The target is an N-acetyltransferase from Castellaniella.

Target sequence: MRAMLLRTLHPADLPGLDLIQTHCYAPSMLELADVLAGRLRAVPDWIWGVQDDEGLCAYLFTYPTRLGHLSPLNGNFHPAPDGDTLYLHDLAIHPRARGRGLAQRLIRHAWTRGRKAGLRHSALISVQDSERFWAAHGYRTRTELDDRQRACLAGYEQPARYMTRPLD

Starting minibinder sequence: MSELVKRLMRMSRAERLAFYERRLGELSERHLRIIEIVAGGDLRRAAEIAEEHLEMYERARRRR

Computed backbone of the complex, before any changes:
Amino acid sequence: MRAMLLRTLHPADLPGLDLIQTHCYAPSMLELADVLAGRLRAVPDWIWGVQDDEGLCAYLFTYPTRLGHLSPLNGNFHPAPDGDTLYLHDLAIHPRARGRGLAQRLIRHAWTRGRKAGLRHSALISVQDSERFWAAHGYRTRTELDDRQRACLAGYEQPARYMTRPLD
Amino acid sequence: MSELVKRLMRMSRAERLAFYERRLGELSERHLRIIEIVAGGDLRRAAEIAEEHLEMYERARRRR
Repeated sequence: MRAMLLRTLHPADLPGLDLIQTHCYAPSMLELADVLAGRLRAVPDWIWGVQDDEGLCAYLFTYPTRLGHLSPLNGNFHPAPDGDTLYLHDLAIHPRARGRGLAQRLIRHAWTRGRKAGLRHSALISVQDSERFWAAHGYRTRTELDDRQRACLAGYEQPARYMTRPLD
Repeated sequence: MSELVKRLMRMSRAERLAFYERRLGELSERHLRIIEIVAGGDLRRAAEIAEEHLEMYERARRRR
């Protein structure tokens, strides 16, 4: 077992992020390189990955926002200075690194950072039939959405569900 | 400096795109754009990143 280093990510990590994304998602779900770069610059303290001796093998994009805000696919991050919610936008584990608890490690790290920052909730959009996975992590589907929220959700490959949990 | 890096530094953007299409196939414009973003206009840095990126992808293909 090689050491698995959890660290913040930077624009120089884009090639490794690209590899993971292309091996995890269908082309319609890939996000633009400029958007990924912009997020890394906008919220450098909220994006983490795991690296082994072969390079980056997992990542998690987050940012602080308000409860009820849905992050659009290919959207820039607009962190809310008065935000109360840790938004998990994209969690991906390269197939070569699956089965090693990396998703749980990244999620728990993000929760710790969110609590330290005073965030009271966490939120996400579940895709690729991941609703049961997130429910096991304490997230619950929110079904009463307004038109703006439904429009954003519709931009993801279906089925997609907006899910939230308390963080404190 | 590797021979591939020297070769890439002499290519136009169109030539680099064609090179990536031959080596990686799909998503070649995306790969090139990522390299351009990271390199920030530094031609030698772009070539070095391209070499590492190609190696990373070719290694991943061999393991599938």

All structures and binding effects described here were computed, and none was measured.

The first variant combined R30H, M56R and R63G, and it ranked far worse than the starting design. In the binder's third helix, Arg30 had formed a salt bridge with target Asp18 and hydrogen bonds to target Gln21 and the Glu31 backbone. In the fourth, Met56 had rested on target Pro15, Gly16 and Leu19, while Arg63 paired with target Glu54. The variant could not be placed reliably on the target, and the loss could not be traced to any one edit.

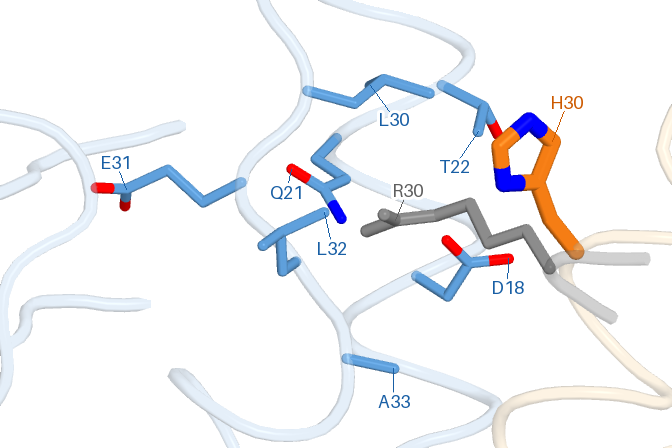
R30H is shown near target Asp18, Gln21 and Glu31, with the old side chain gray, the new one orange and target residues blue. In every panel, a dashed line is a polar contact in that particular model; some don't hold up in repeat predictions, and the text doesn't count them.

Y57P, A60V and R63Y, all in the fourth helix, were together computed to be strongly unfavorable. Binder Tyr57 had hydrogen-bonded to target Asp18, Thr22 and the Leu19 backbone, and binder Ala60 had touched that same leucine. No dependable binding arrangement emerged. Proline lacks the tyrosine hydroxyl and tends to disrupt helices, making it a plausible culprit, although the charge at binder position 63 was also removed.

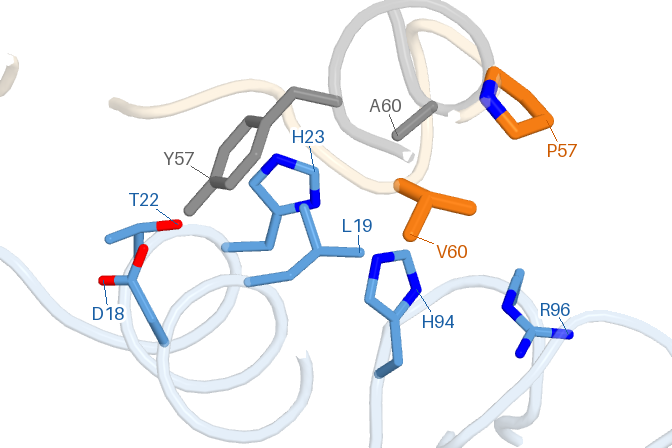
Y57P and A60V are laid onto the earlier design's pose near target Asp18, Leu19 and Thr22.

With H53Y, the modelled interface improved, and this variant replaced the starting design as the incumbent. Binder His53, in the fourth helix, had touched target Pro15 and hydrogen-bonded to target Asp18. Tyrosine preserved both interactions and also laid its ring against the aspartate. The larger ring probably covered more surface without giving up a polar partner for the carboxylate, outweighing a lost contact between binder Leu27 and target Thr22.

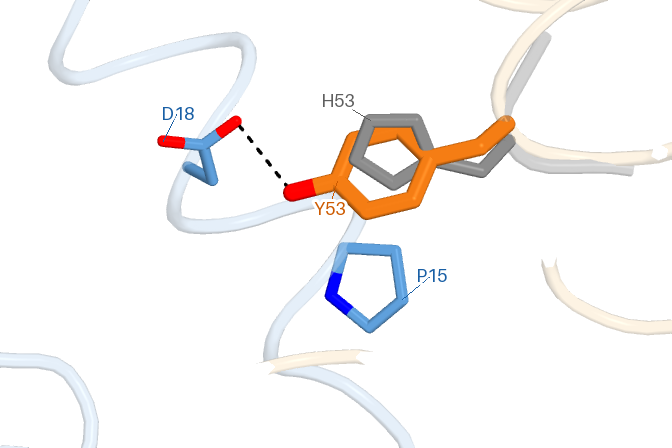
H53Y is shown beside target Pro15 and Asp18.

A variant carrying L27D, I34V and I35V ranked worse than the incumbent. Binder Leu27, in the loop before the third helix, had leaned on target Leu30, whereas aspartate only grazed target Thr22. Binder Val34 retained the isoleucine's contacts with target Leu14, Pro15 and Asp18, and binder position 35 had no lasting contact in either form. Binder Arg30 also lost its hydrogen bonds to target Gln21 and Glu31. Placing a charge beside a nonpolar leucine may have loosened this edge of the interface.

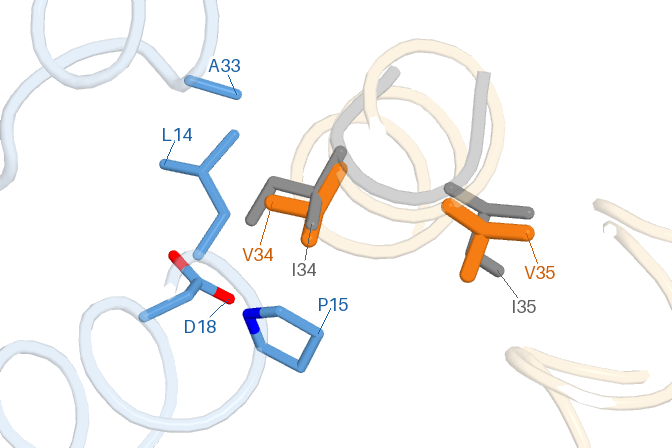
I34V and I35V are shown with target Leu14, Pro15, Asp18 and Ala33.

The predicted effect of L27F, I34V and R64H was positive, and all three were carried forward. Binder Phe27 reached both Thr22 and Leu30 of the target, Val34 again kept the isoleucine's partners, and binder Tyr53 gained contact with target Leu19. The terminal His64 gave up the arginine's hydrogen bond to target His23, and binder Tyr57 lost its bond to target Asp18. Since I34V had also appeared in the preceding variant, the phenylalanine was an attractive explanation, though it was not tested alone.

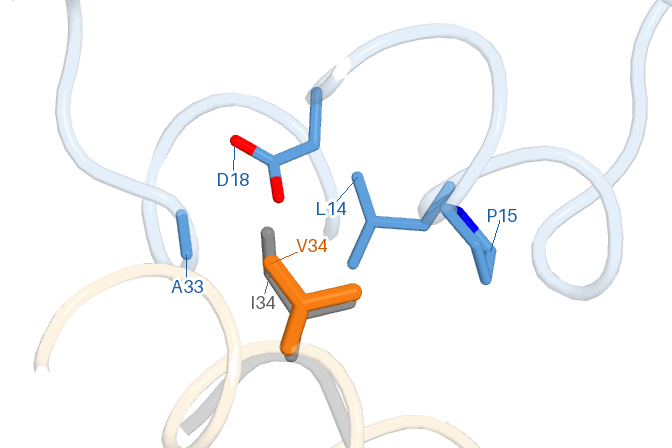
I34V is shown among target Leu14, Pro15, Asp18 and Ala33.

R59M was predicted to weaken binding sharply. Binder Arg59, in the fourth helix, had lain against Glu54 in a target loop, and with methionine there the complex had no trustworthy arrangement. Losing a positive charge beside the glutamate may have mattered, but that modest contact did not fully explain so large a change.

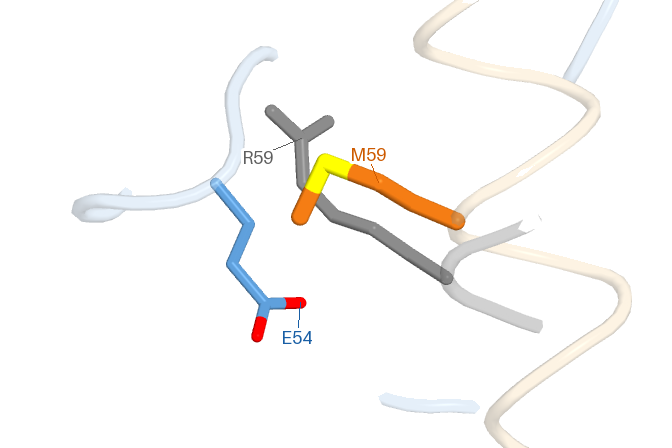
R59M is shown next to target Glu54.

The modelled interface deteriorated with F27R. The binder's phenylalanine had covered target Thr22 and Leu30, while arginine found no lasting partner, and binder Tyr53 slipped off target Leu19. Together with the earlier aspartate, this suggested that the patch suits a nonpolar side chain better than a charge of either sign.

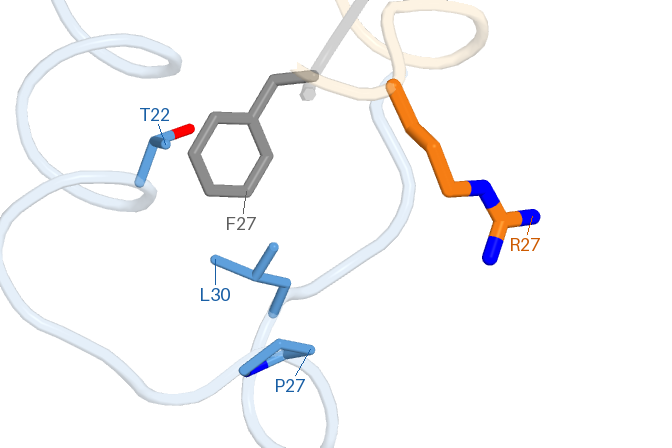
F27R is shown near target Thr22, Pro27 and Leu30.

V34F, M56F and R63S together ranked far below the incumbent. Binder Val34 had nestled against target Leu14, Pro15 and Asp18, Met56 had touched target Leu19, and Arg63 had formed a salt bridge with target Glu54. The prediction left the variant's position uncertain. Crowding by either new ring, or the missing charge, could have been responsible.

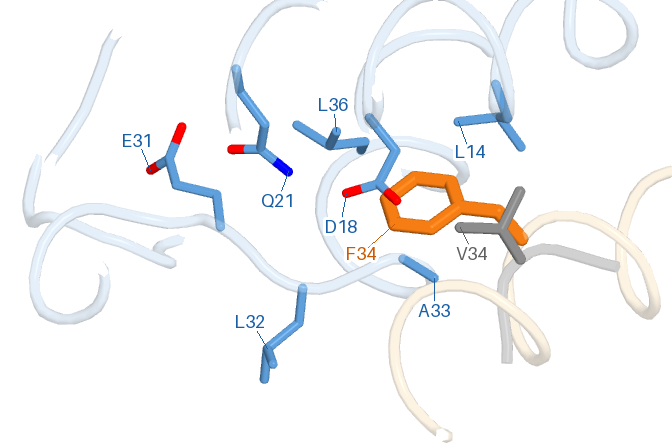
V34F is shown with target Leu14, Asp18, Ala33 and neighboring residues.

The combination of V38A, Y53F and R63Y was computed to be highly unfavorable. In the binder's third helix, Ala38 still touched target Pro15 but no longer reached Leu14. Binder Phe53, lacking a hydroxyl, lost the hydrogen bond to target Asp18 and retained only Pro15 as a partner. Binder Tyr63 lay against target Arg96 but could not replace the salt bridge to Glu54. Each edit removed an interaction, so their shares of the loss could not be separated.

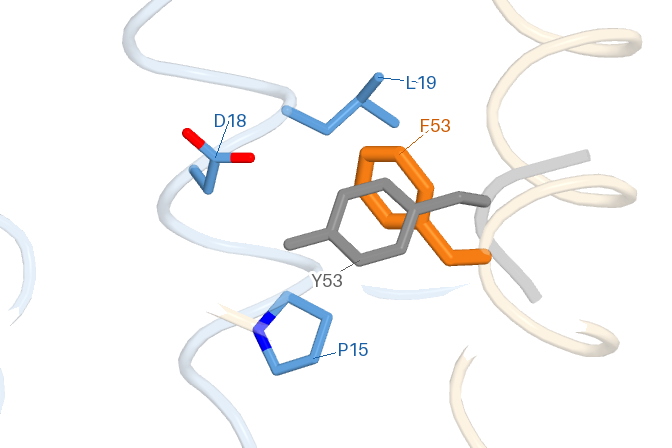
Y53F is shown beside target Pro15, Asp18 and Leu19.

M56E was predicted to strengthen binding and became part of the incumbent. Where the binder's methionine had touched only target Leu19, glutamate kept that contact, reached target His23 and hydrogen-bonded to target His94. Binder Arg59 also gained a salt bridge with target Glu54. Glutamate probably suited this boundary because its methylene groups could rest on the leucine while its carboxylate met the histidines.

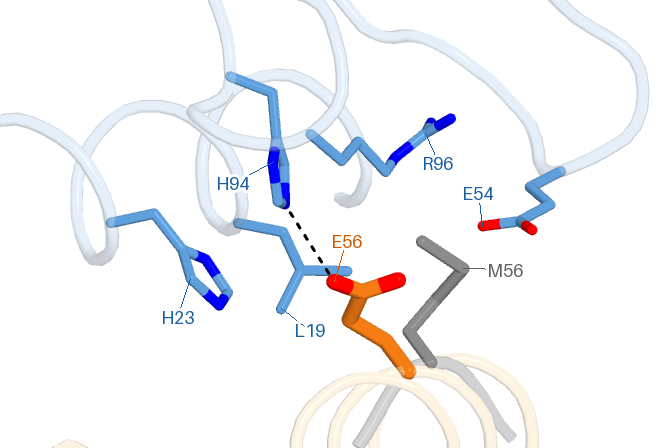
M56E is shown among target Leu19, His23, Glu54, His94 and Arg96.

For F27Y, V38I and Y53Q, the predicted effect was strongly negative. These edits added a hydroxyl to the binder ring facing target Thr22 and Leu30, enlarged the valine facing target Leu14 and Pro15, and removed the ring spanning target Pro15, Asp18 and Leu19. No convincing complex resulted. Glutamine can hydrogen-bond but lacks tyrosine's broad face, which was one possible cause among the three.

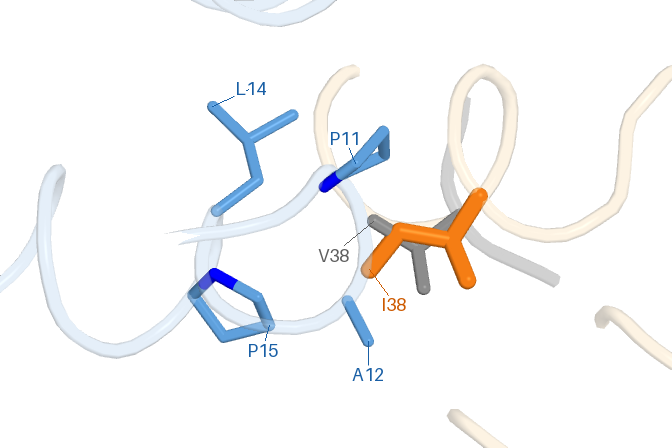
V38I is shown near target Pro11, Ala12, Leu14 and Pro15.

V34Y on its own ranked far worse, leaving the binder without a well-defined placement. Valine and isoleucine at this binder position had both fitted against target Leu14, Pro15 and Asp18. The space was probably too tight for an aromatic ring, an inference that also fitted the earlier variant containing V34F.

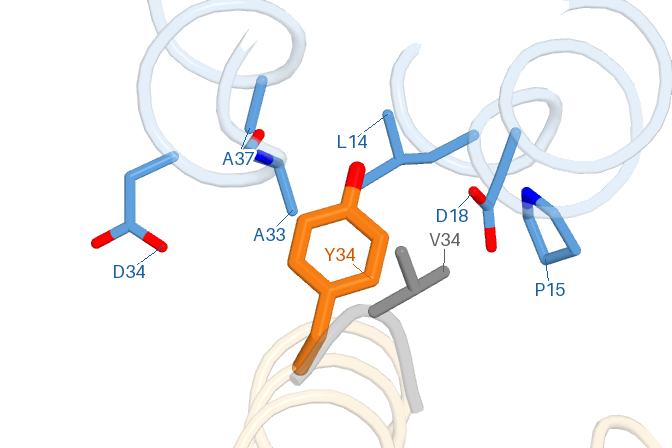
V34Y is laid onto the earlier design's pose near target Leu14, Pro15, Asp18 and Ala33.

F27N, R30H and A60L were jointly computed to be unfavorable. Binder Asn27 only brushed the surface that phenylalanine had covered. Binder His30 hydrogen-bonded to target Asp18 and Gln21, but lacked the arginine's salt bridge and its bond to the target's Glu31 backbone. Binder Leu60 gained firmer contact with target His23, while binder Arg59 and Arg63 both lost their salt bridges to target Glu54. The complex stayed recognizable, so R30H alone probably did not account for the first variant's collapse.

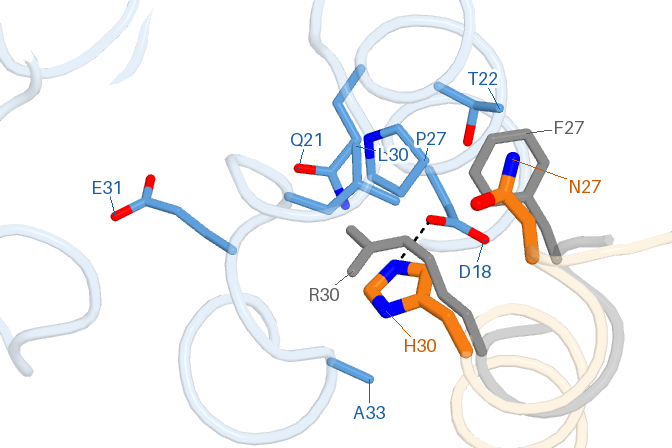
R30H and F27N are shown with target Asp18, Gln21, Thr22, Leu30 and Glu31.

The modelled interface deteriorated greatly with I37F. Binder Ile37, in the third helix, had fitted against target Leu14, Ala33 and Asp34. Phenylalanine kept the leucine and aspartate but traded target Ala33 for Ala37. Binder Arg33 lost its salt bridge to target Asp34, and binder Tyr53 sat less closely against target Asp18. The larger ring may have pushed neighboring contacts out of register.

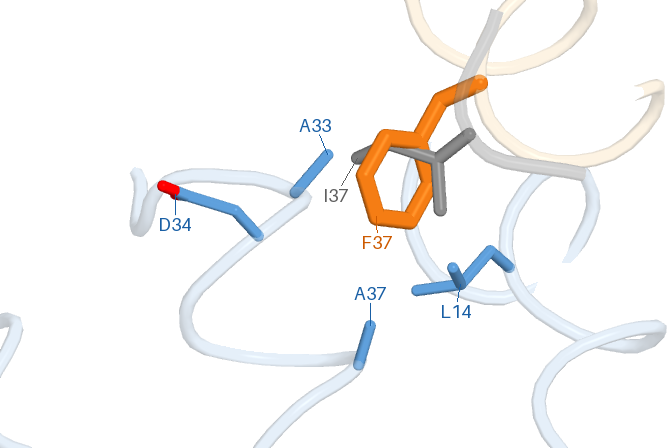
I37F is shown among target Leu14, Ala33, Asp34 and Ala37.

I49Q was predicted to weaken binding severely. Binder Ile49, in the fourth helix, had rested against target Pro15, and the glutamine variant could not be positioned with any certainty. A polar amide is a poor match for proline's hydrocarbon ring. The isoleucine may also have supported the binder's own fold, although its target contact could not establish that.

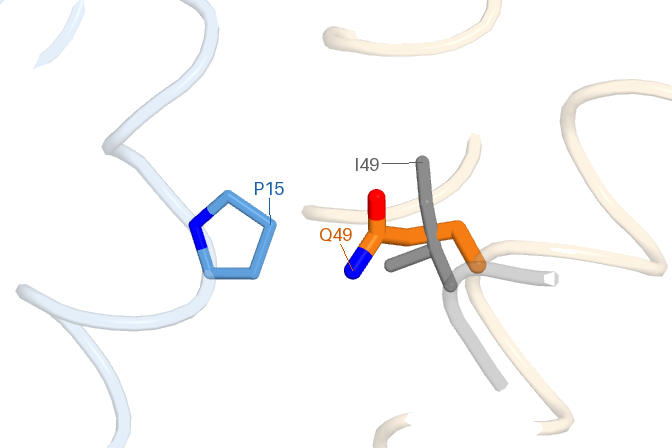
I49Q is shown beside target Pro15.

With H31I, the design ranked much worse. Binder His31, in the third helix, had hydrogen-bonded to target Asp18, which isoleucine could only skim. Binder Phe27 also came away from target Thr22 and Leu30, and binder Arg30 lost its bond to target Gln21. The histidine therefore seemed both to satisfy the aspartate and to hold the adjoining residues in place.

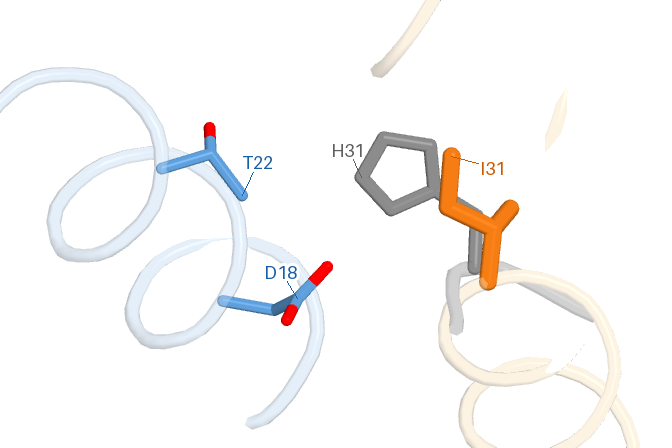
H31I is shown near target Asp18 and Thr22.

R30F had a large negative predicted effect, and no reliable complex was obtained. The binder's arginine had linked target Asp18, Gln21 and the Glu31 backbone while lying along Leu30. Phenylalanine could offer nonpolar contact but neither charge nor hydrogen bonds. Histidine had preserved some of that bonding in an earlier variant, consistent with this site needing a polar side chain.

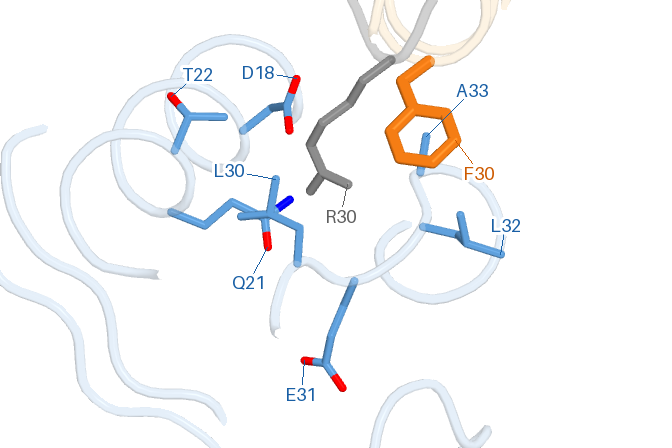
R30F is shown with target Asp18, Gln21, Leu30 and Glu31.

E56W was computed to be very unfavorable. Binder Glu56 had lain between target Leu19 and His23 and bonded to His94, whereas the tryptophan variant had no clear binding arrangement. The lost hydrogen bond was unlikely to be the whole explanation, because methionine had been tolerated without it. A bulky, rigid ring probably fitted poorly where slender, flexible chains had served.

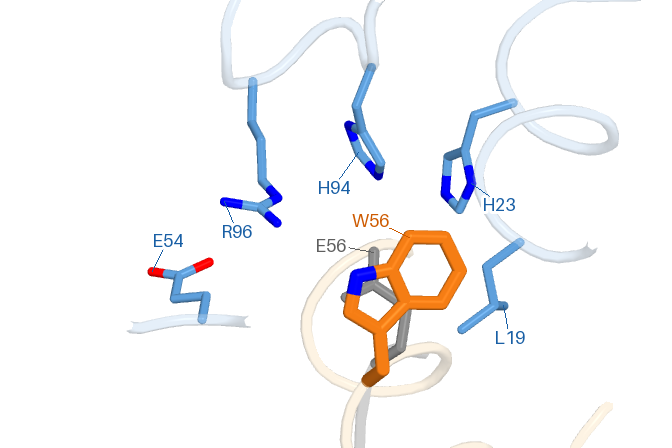
E56W is laid onto the earlier design's pose near target Leu19, His23 and His94.

Y53L, E56L and R59Q together ranked far worse than the incumbent. They removed the binder groups that had hydrogen-bonded to target Asp18 and His94 and formed a salt bridge with target Glu54. The variant's placement was unresolved. Stripping these interactions from one helix plausibly left it poorly anchored, though no individual edit could be blamed.

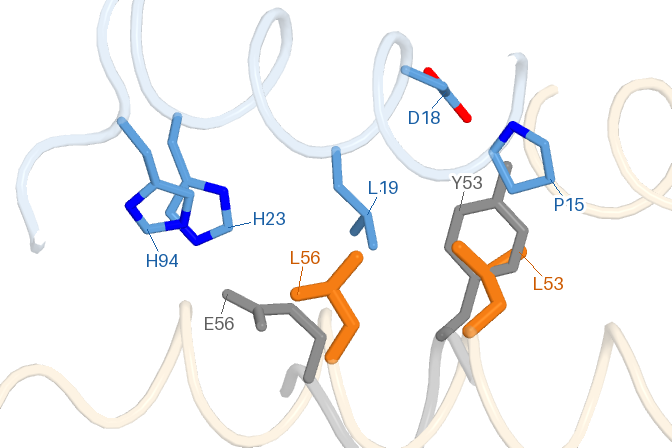
E56L and Y53L are laid onto the earlier design's pose near target Pro15, Asp18, Leu19, His23 and His94.

The best design overall carried L27F, I34V, H53Y, M56E and R64H. It ranked far better than the starting design, and its interface was predicted with confidence.

Final sequence: MSELVKRLMRMSRAERLAFYERRLGEFSERHLRVIEIVAGGDLRRAAEIAEEYLEEYERARRRH

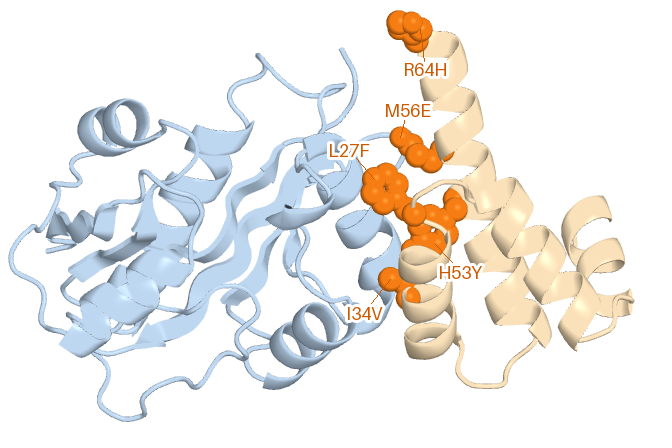
The whole final complex is shown with the target pale blue, the binder pale orange and side chains that differ from the start as orange spheres.

For this target, the predictions favored surrounding its Asp18 with hydrogen-bond donors: arginine at binder position 30, histidine at 31 and tyrosine at 53. The target's nonpolar Leu14 and Pro15 were best met by aliphatic side chains, namely binder Val34, Ile37, Val38 and Ile49. At the edges, the predictions favored a nonpolar ring at binder position 27 against target Thr22 and Leu30, and glutamate at 56 reaching past target Leu19 to His23 and His94. The best design also kept binder Arg33 paired with target Asp34, and binder Arg59 and Arg63 with target Glu54, although only Arg59 was tested alone.

The clearest things to avoid, according to the predictions, were large aromatic rings at binder positions 34, 37 and 56, nonpolar replacements at 30, 31 and 59, a charge at 27 and a polar amide at 49.